Designing an antibody against a PilZ domain-containing protein

The target, a PilZ domain-containing protein: METVDEALNAKLIACWQAALNTDDPEESQRWVEMAEWLSHRGDIPMPPPEPATSRRRVSDERRRFPRVPVRSPALLALEGRVLRGETLNLSRTGACFMFTDQNDLGEGETGSFTVQGWLEDRPALVLAVEPGMLRLRFADR

The starting antibody variable domains: VH: QVQLVQSGAEVKKPGASVKVSCKAFGYNFKTSFIHWVRQAPGQGLEWVGWIIGGSGLTNYAQKFQGRVTMTRDTSISTAYMELSRLRSDDTAVYYCARFDHDFDVLDIWGQGTMVTVSS VL: DIQMTQSPSSVSASVGDRVTIACRASESIYNDLNWYQQRPGKAPQLLIYAASNLHSGVPSRFSGSGSGTDFTLTINSLQPEDFATYYCQQDYKLPYTFGGGTKLEIK

Backbone model:
Amino acid sequence: METVDEALNAKLIACWQAALNTDDPEESQRWVEMAEWLSHRGDIPMPPPEPATSRRRVSDERRRFPRVPVRSPALLALEGRVLRGETLNLSRTGACFMFTDQNDLGEGETGSFTVQGWLEDRPALVLAVEPGMLRLRFADR
Amino acid sequence: QVQLVQSGAEVKKPGASVKVSCKAFGYNFKTSFIHWVRQAPGQGLEWVGWIIGGSGLTNYAQKFQGRVTMTRDTSISTAYMELSRLRSDDTAVYYCARFDHDFDVLDIWGQGTMVTVSS
Amino acid sequence: DIQMTQSPSSVSASVGDRVTIACRASESIYNDLNWYQQRPGKAPQLLIYAASNLHSGVPSRFSGSGSGTDFTLTINSLQPEDFATYYCQQDYKLPYTFGGGTKLEIK
């Protein structure tokens, strides 16, 4: 027997999946707003936003796929090594990934990114490296 | 100042190869895609492929698969495109262009390199 | 591959005129459509990205509209420097593909 909290959480995850799988930024945003509504109604805590970066935010001037606050186990497989950690968020074009295994990862490396339950073996470029965190751009588009 | 500077014009015979260079200035070459686009005389634009500056990962249009090789030298921020087994219909201006991650566009273009293939 | 069809292939116009150029994609590309200007002997220059957004430094007389499969570039009050060839380009799927171009000439 599934509890109400489990049913609402499943609907929340389905909204995030729909937001990530559409090519229409406005539809993606509507799915994110539905997820926020479900979270409020079900008293399901939303993960905190990613930390501010030193780079100027320019999301208002580009195609606007929202970041979905997926917190899932993830790995980045690079040539000869694997970084393990969890996501802070995902979007159609990128991810923010927290890790503890490595402190000298270089910008411009590419690898295969896997997020448990969300995506598998997706090519990704390391755009930025911060303490314990990196920002990825998916390289299959 | 952000710019891309390409190597000079080339004249080749059919069956030869050509290697065009594209040197980047004023931005982080390693996190950038460099796209290659060509334009035959009097014709439109045709995408050849891209290379990632840091890792060297490439993606080629199917039409060029097996004839094009893209490489780079990160120490001098330079991308290369080599096209082999040249034929007369490869005569074109070859452009490199930077992909801007913030806007998802090709925002900075090199000046172009004329490659002429003739007997 | 996504085919991009531009019309017309050429336009004759005078300084001060309003010109529209059409671009049609063979399948929906949502708003993943860019416009470029190419002056004779020069590299293409980005004008408009994501269907309707002006690139930095592009004069406001240029505008883009459309979504899905049908797109339009509009130039209000043509200036002498606007006589060039214009290309649409989709960046929805690889390979990126371009329209055949529209040459804008002095009447």

Antibody residues carry H: or L: for the heavy or light chain, and target residues have no prefix. Numbering is sequential along each chain. All structures and outcomes here are computer predictions, not measurements.

At the start, CDR-H1 and CDR-H2 cover E107 through T110 and the hydrophobic L125, L127 and A139. CDR-H3 meets R62 and R137, while the light chain reaches D23, D24 and R141.

The first candidate is H:T31V/H:F103L. H:T31, in CDR-H1, rests against E107 and L127, and H:F103, in CDR-H3, against R62. The pair is a predicted gain for binding and becomes the running best. Valine keeps both contacts, while leucine only grazes R62 and R64. Valine may suit the nonpolar L127 better, but neither change is tested alone.

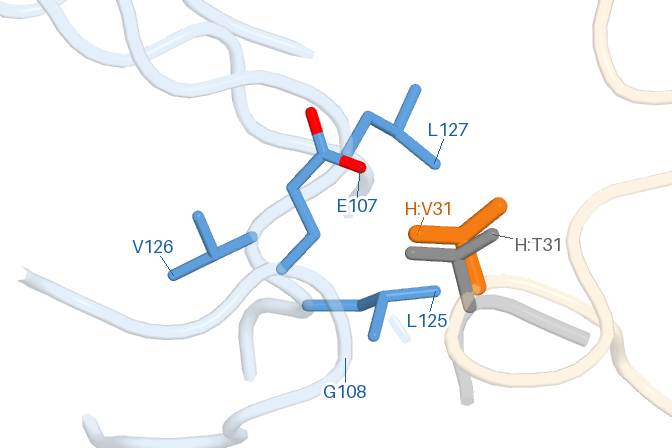
H:T31V near E107 and L127, with the old side chain gray, the new one orange and target residues blue. Dashes in these pictures mark polar contacts in a single prediction; some don't hold up in repeat predictions, and the text doesn't count them.

H:I52Q replaces a CDR-H2 isoleucine that brushes G108, T110, L125 and A139. For predicted binding, the change is harmful. Glutamine lies against L125, but H:S55 loses its hydrogen bonds to G108 and T110. A longer, polar side chain probably unsettles the loop.

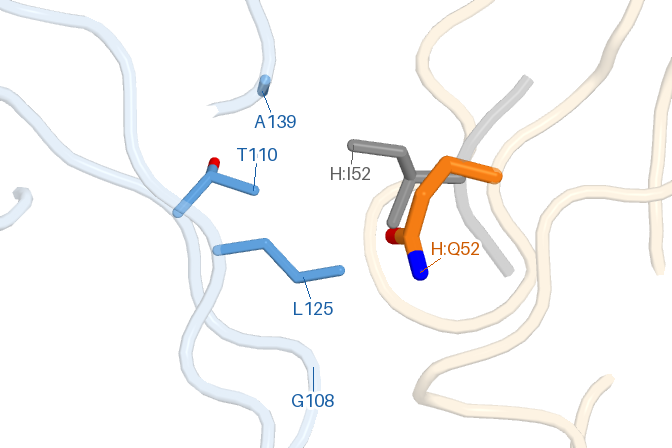
H:I52Q near T110 and L125.

L:Y30K alters a CDR-L1 tyrosine lying against D23 and D24. Predicted verdict: a loss. Lysine keeps only D24, and L:Y92 loses its hydrogen bond to D23. The ring's broad surface seems more useful here than a complementary charge.

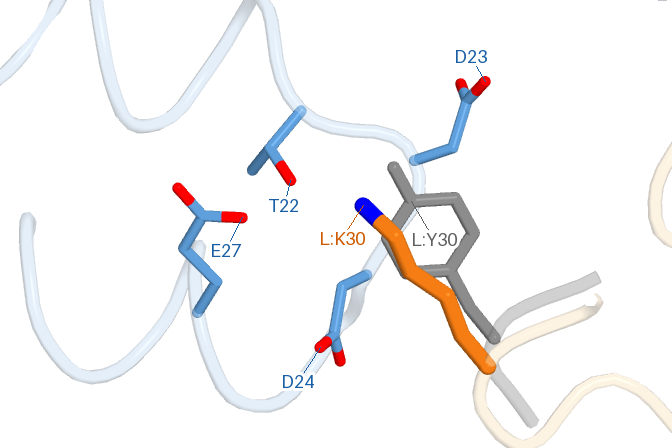
L:Y30K near D23 and D24.

L:D32N/L:D91S removes two acids: L:D32, in CDR-L1, pairs with R64, and L:D91, in CDR-L3, has no lasting target contact. The predicted effect on binding is neutral, so the running best stands. Hydrogen bonds from L:N32 and L:N31 to R64 may compensate for the lost salt bridge.

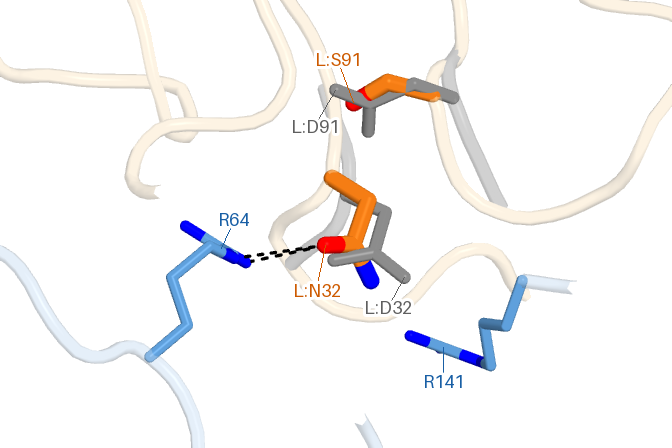
L:D32N/L:D91S near R64 and R141.

Next comes H:K30S/H:I52H/L:A50N/L:D91W. Both heavy-chain residues lightly touch the surface around G108 and L125, L:A50 skims R64, and L:D91 has no steady partner. In modelled binding, this variant falls far short of the running best. It cannot be placed reliably on the target, so contacts offer no explanation.

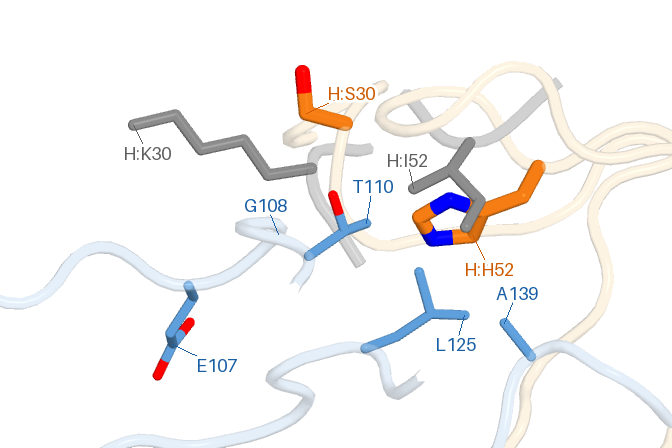
H:K30S/H:I52H near E107, G108 and L125.

H:H101D/L:D91S combines the serine change with replacement of a CDR-H3 histidine that contacts L127 and R137. With both in place, predicted binding stays level, and neither is kept. Aspartate gives up L127 but preserves the backbone hydrogen bond to R137, while H:D100 gains a salt bridge to R62. These shifts may cancel.

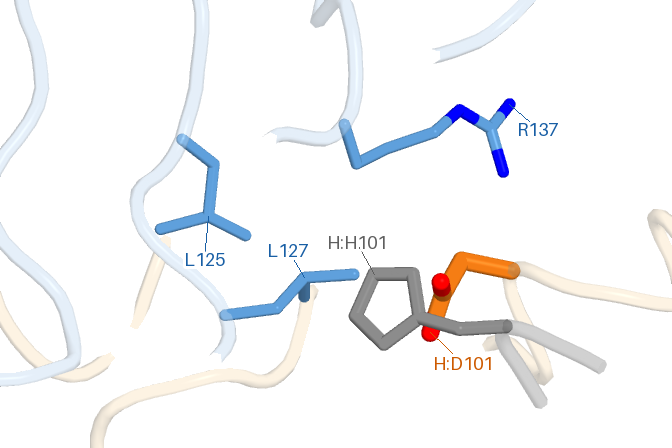
H:H101D near L127 and R137.

H:H101D/H:D104E/L:D91S/L:Y92T adds two changes to that pair. H:D104 touches R64 and forms a salt bridge with R137, and L:Y92 hydrogen-bonds to D23. The set is a predicted gain for binding and is carried forward. H:E104 forms salt bridges with R64, R137 and R141, while L:T92 leaves D23 and grazes R141. Glutamate's extra methylene plausibly supplies the reach, although its contribution is not isolated.

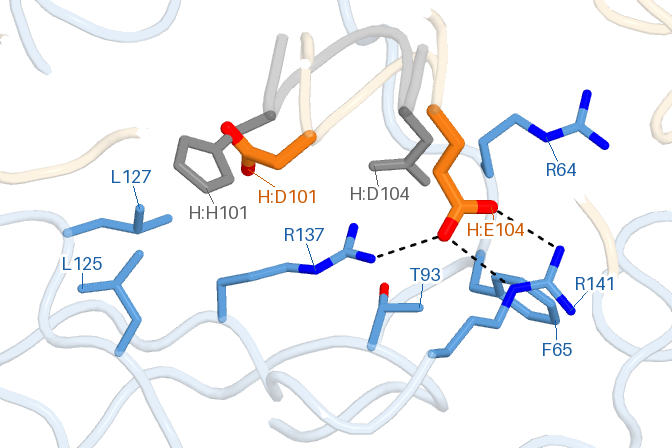
H:H101D/H:D104E near R64, R137 and R141.

H:N28T/H:E104L replaces that glutamate and a CDR-H1 asparagine hydrogen-bonded to E107. For predicted binding, the pair is harmful. Threonine loses E107, and leucine merely leans on R64. Either loss of polar contact could be responsible.

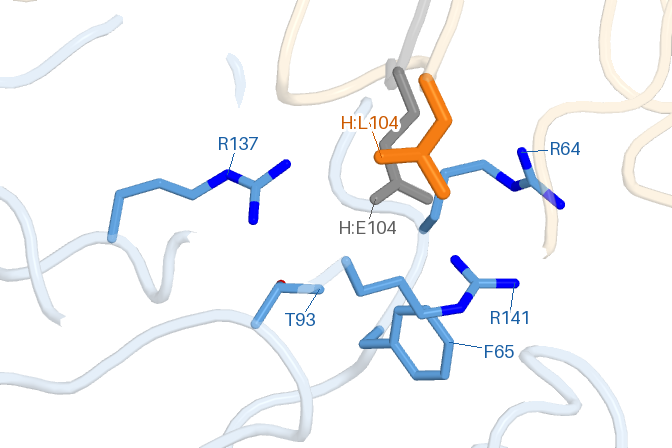
H:E104L near R64, R137 and R141.

H:I52M/H:E104Q changes the isoleucine resting on L125 and the glutamate among the arginines. Predicted verdict: a large loss. No dependable structure of the complex emerges. Glutamine has glutamate's length without its charge, which may matter, but methionine could also contribute.

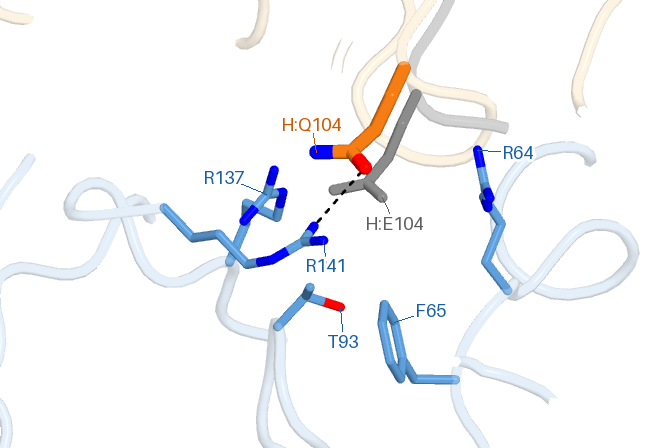
H:E104Q near R64, R137 and R141.

In H:I52L/H:D101H/H:E104D/L:T92L, the outgoing residues touch L125, R137, the arginine cluster and, faintly, R141, respectively. The predicted effect on binding is a large reduction. H:D104 misses R141, and H:F33 loses L125 and R137. H:L52 keeps L125, H:H101 regains L127 and L:L92 meets D23, apparently without compensating. The shorter acid is one suspect among several.

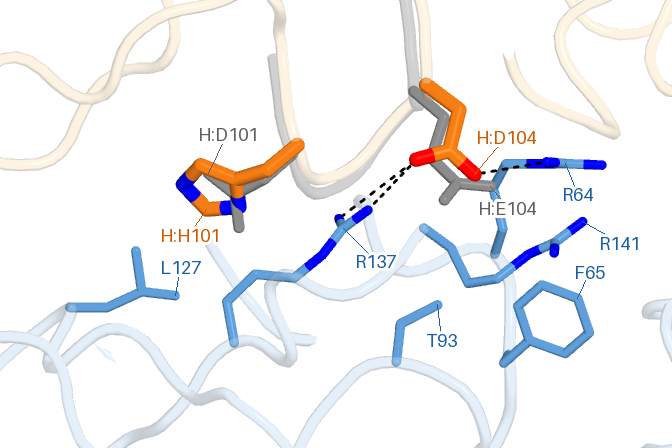
H:D101H/H:E104D near R64, L127, R137 and R141.

H:N28T/H:L103Y alters the asparagine bonded to E107 and the leucine now resting on R62. This variant's predicted binding underperforms the running best. Tyrosine adds a hydrogen bond to R62, but threonine again loses E107, which may outweigh it.

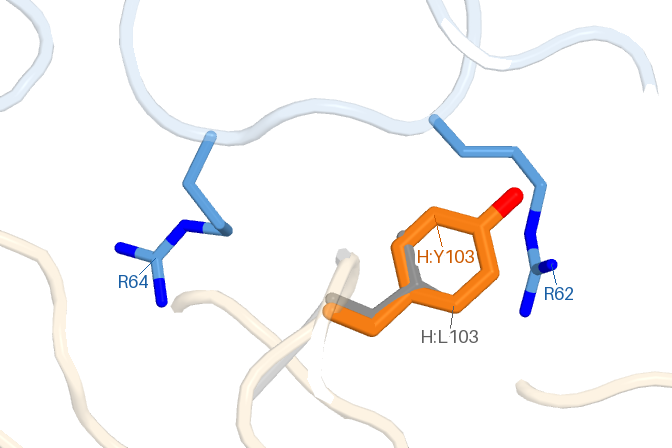
H:L103Y near R62 and R64.

L:D32Y replaces an aspartate that now pairs with both R64 and R141. With tyrosine in place, predicted binding falls. It contacts P25, R64 and F65 and hydrogen-bonds to R141 and the D23 backbone. Those added contacts do not explain the loss, though the ring may be too bulky for this polar spot.

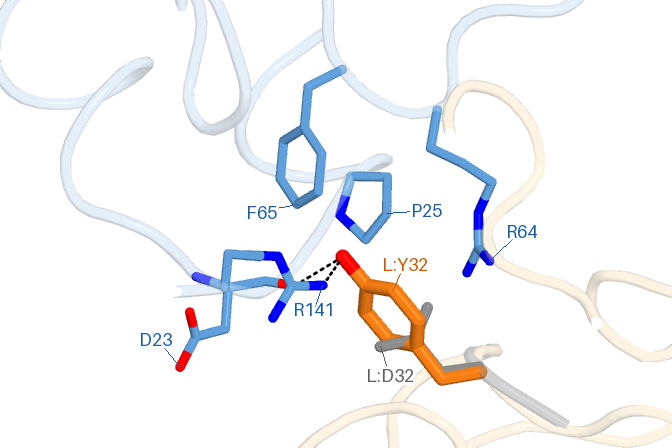
L:D32Y near D23, P25, R64, F65 and R141.

L:D32N changes the same salt-bridging aspartate to its amide. This is a predicted gain for binding and joins the running best. Asparagine hydrogen-bonds to R64, R141 and the D23 backbone. Unlike aspartate, it can donate as well as accept hydrogen bonds, which probably suits this junction. Its earlier neutral showing, alongside L:D91S, suggests that the benefit depends on its neighbors.

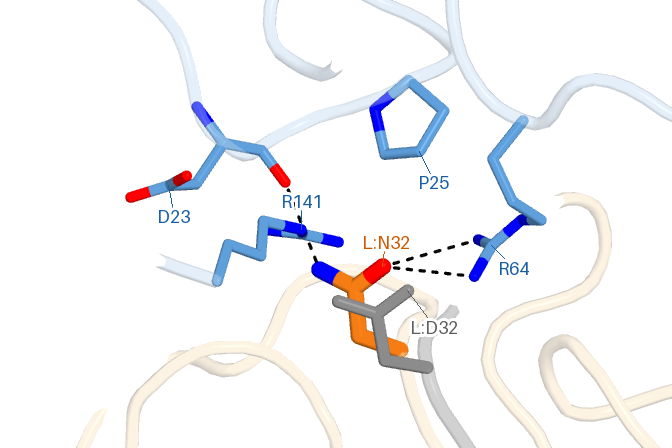
L:D32N near D23, R64 and R141.

H:F99H/L:Y96R replaces aromatics in CDR-H3 and CDR-L3 that brush R137 and R141, respectively. For predicted binding, the pair is harmful. Histidine hydrogen-bonds to R137, but the new arginine also lies near R137, and H:E104 loses its salt bridge to R64. Charge repulsion is a likely cause, though the changes are not separated.

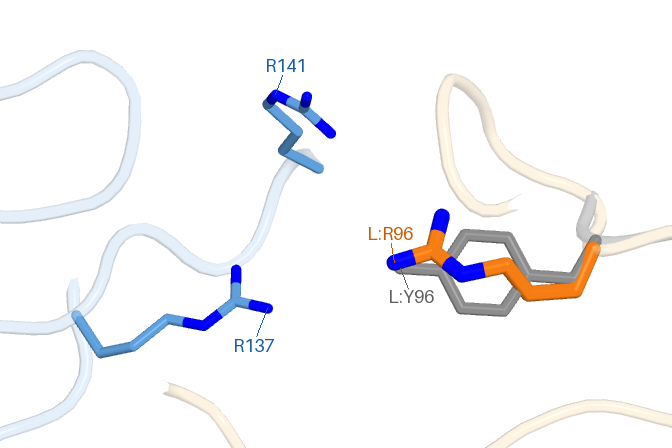
L:Y96R near R137 and R141.

H:E104Y changes only the glutamate linking R64, R137 and R141. Predicted verdict: a large loss. Tyrosine touches these arginines and T93, hydrogen-bonding to R137 and the R141 backbone. A bulky, neutral ring apparently cannot substitute for the negative charge.

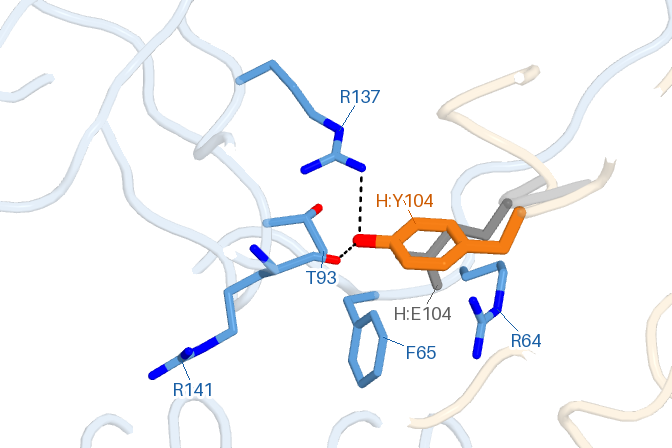
H:E104Y near R64, T93, R137 and R141.

H:D102G/L:S91N replaces an aspartate paired with R62 and a serine that skims R64 and R141. The predicted effect on binding is neutral, and the pair is not kept. Glycine loses the salt bridge but retains a backbone hydrogen bond to R64. A new backbone hydrogen bond between L:N91 and R141 may make up the difference.

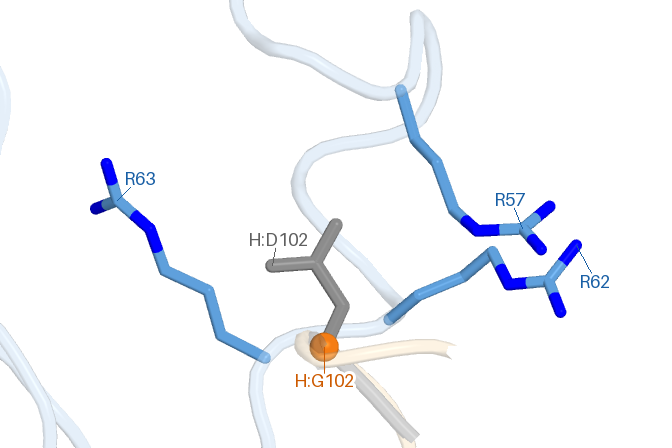
H:D102G near R57, R62 and R63.

The overall best design carries H:T31V/H:H101D/H:F103L/H:D104E/L:D32N/L:D91S/L:Y92T and is predicted to bind far better than the start.

Its sequence: VH: QVQLVQSGAEVKKPGASVKVSCKAFGYNFKVSFIHWVRQAPGQGLEWVGWIIGGSGLTNYAQKFQGRVTMTRDTSISTAYMELSRLRSDDTAVYYCARFDDDLEVLDIWGQGTMVTVSS VL: DIQMTQSPSSVSASVGDRVTIACRASESIYNNLNWYQQRPGKAPQLLIYAASNLHSGVPSRFSGSGSGTDFTLTINSLQPEDFATYYCQQSTKLPYTFGGGTKLEIK

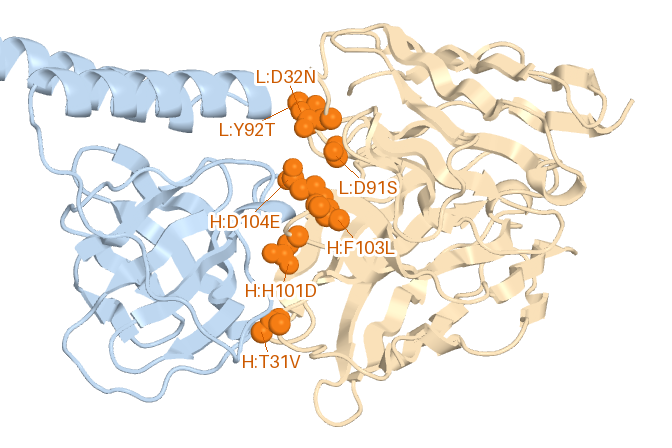
The final complex, with the target pale blue, the antibody pale orange and side chains that differ from the start as orange spheres.

Against this target, the predictions favor an acidic CDR-H3 facing the arginines, above all a glutamate at H:104, long enough to join R64, R137 and R141. Alongside it, they favor a compact amide at L:32. H:101 and H:102 appear more tolerant, perhaps because their hydrogen bonds involve backbone. Elsewhere, they favor an aromatic L:Y30 against D23 and D24, a hydrophobic H:I52 on L125 with the neighboring H:S55 hydrogen bonds intact, and, less certainly, H:N28 bonded to E107. They disfavor uncharged residues at H:104, a large ring at L:32, lysine at L:30, a polar side chain at H:52 and, probably, added positive charge near R137.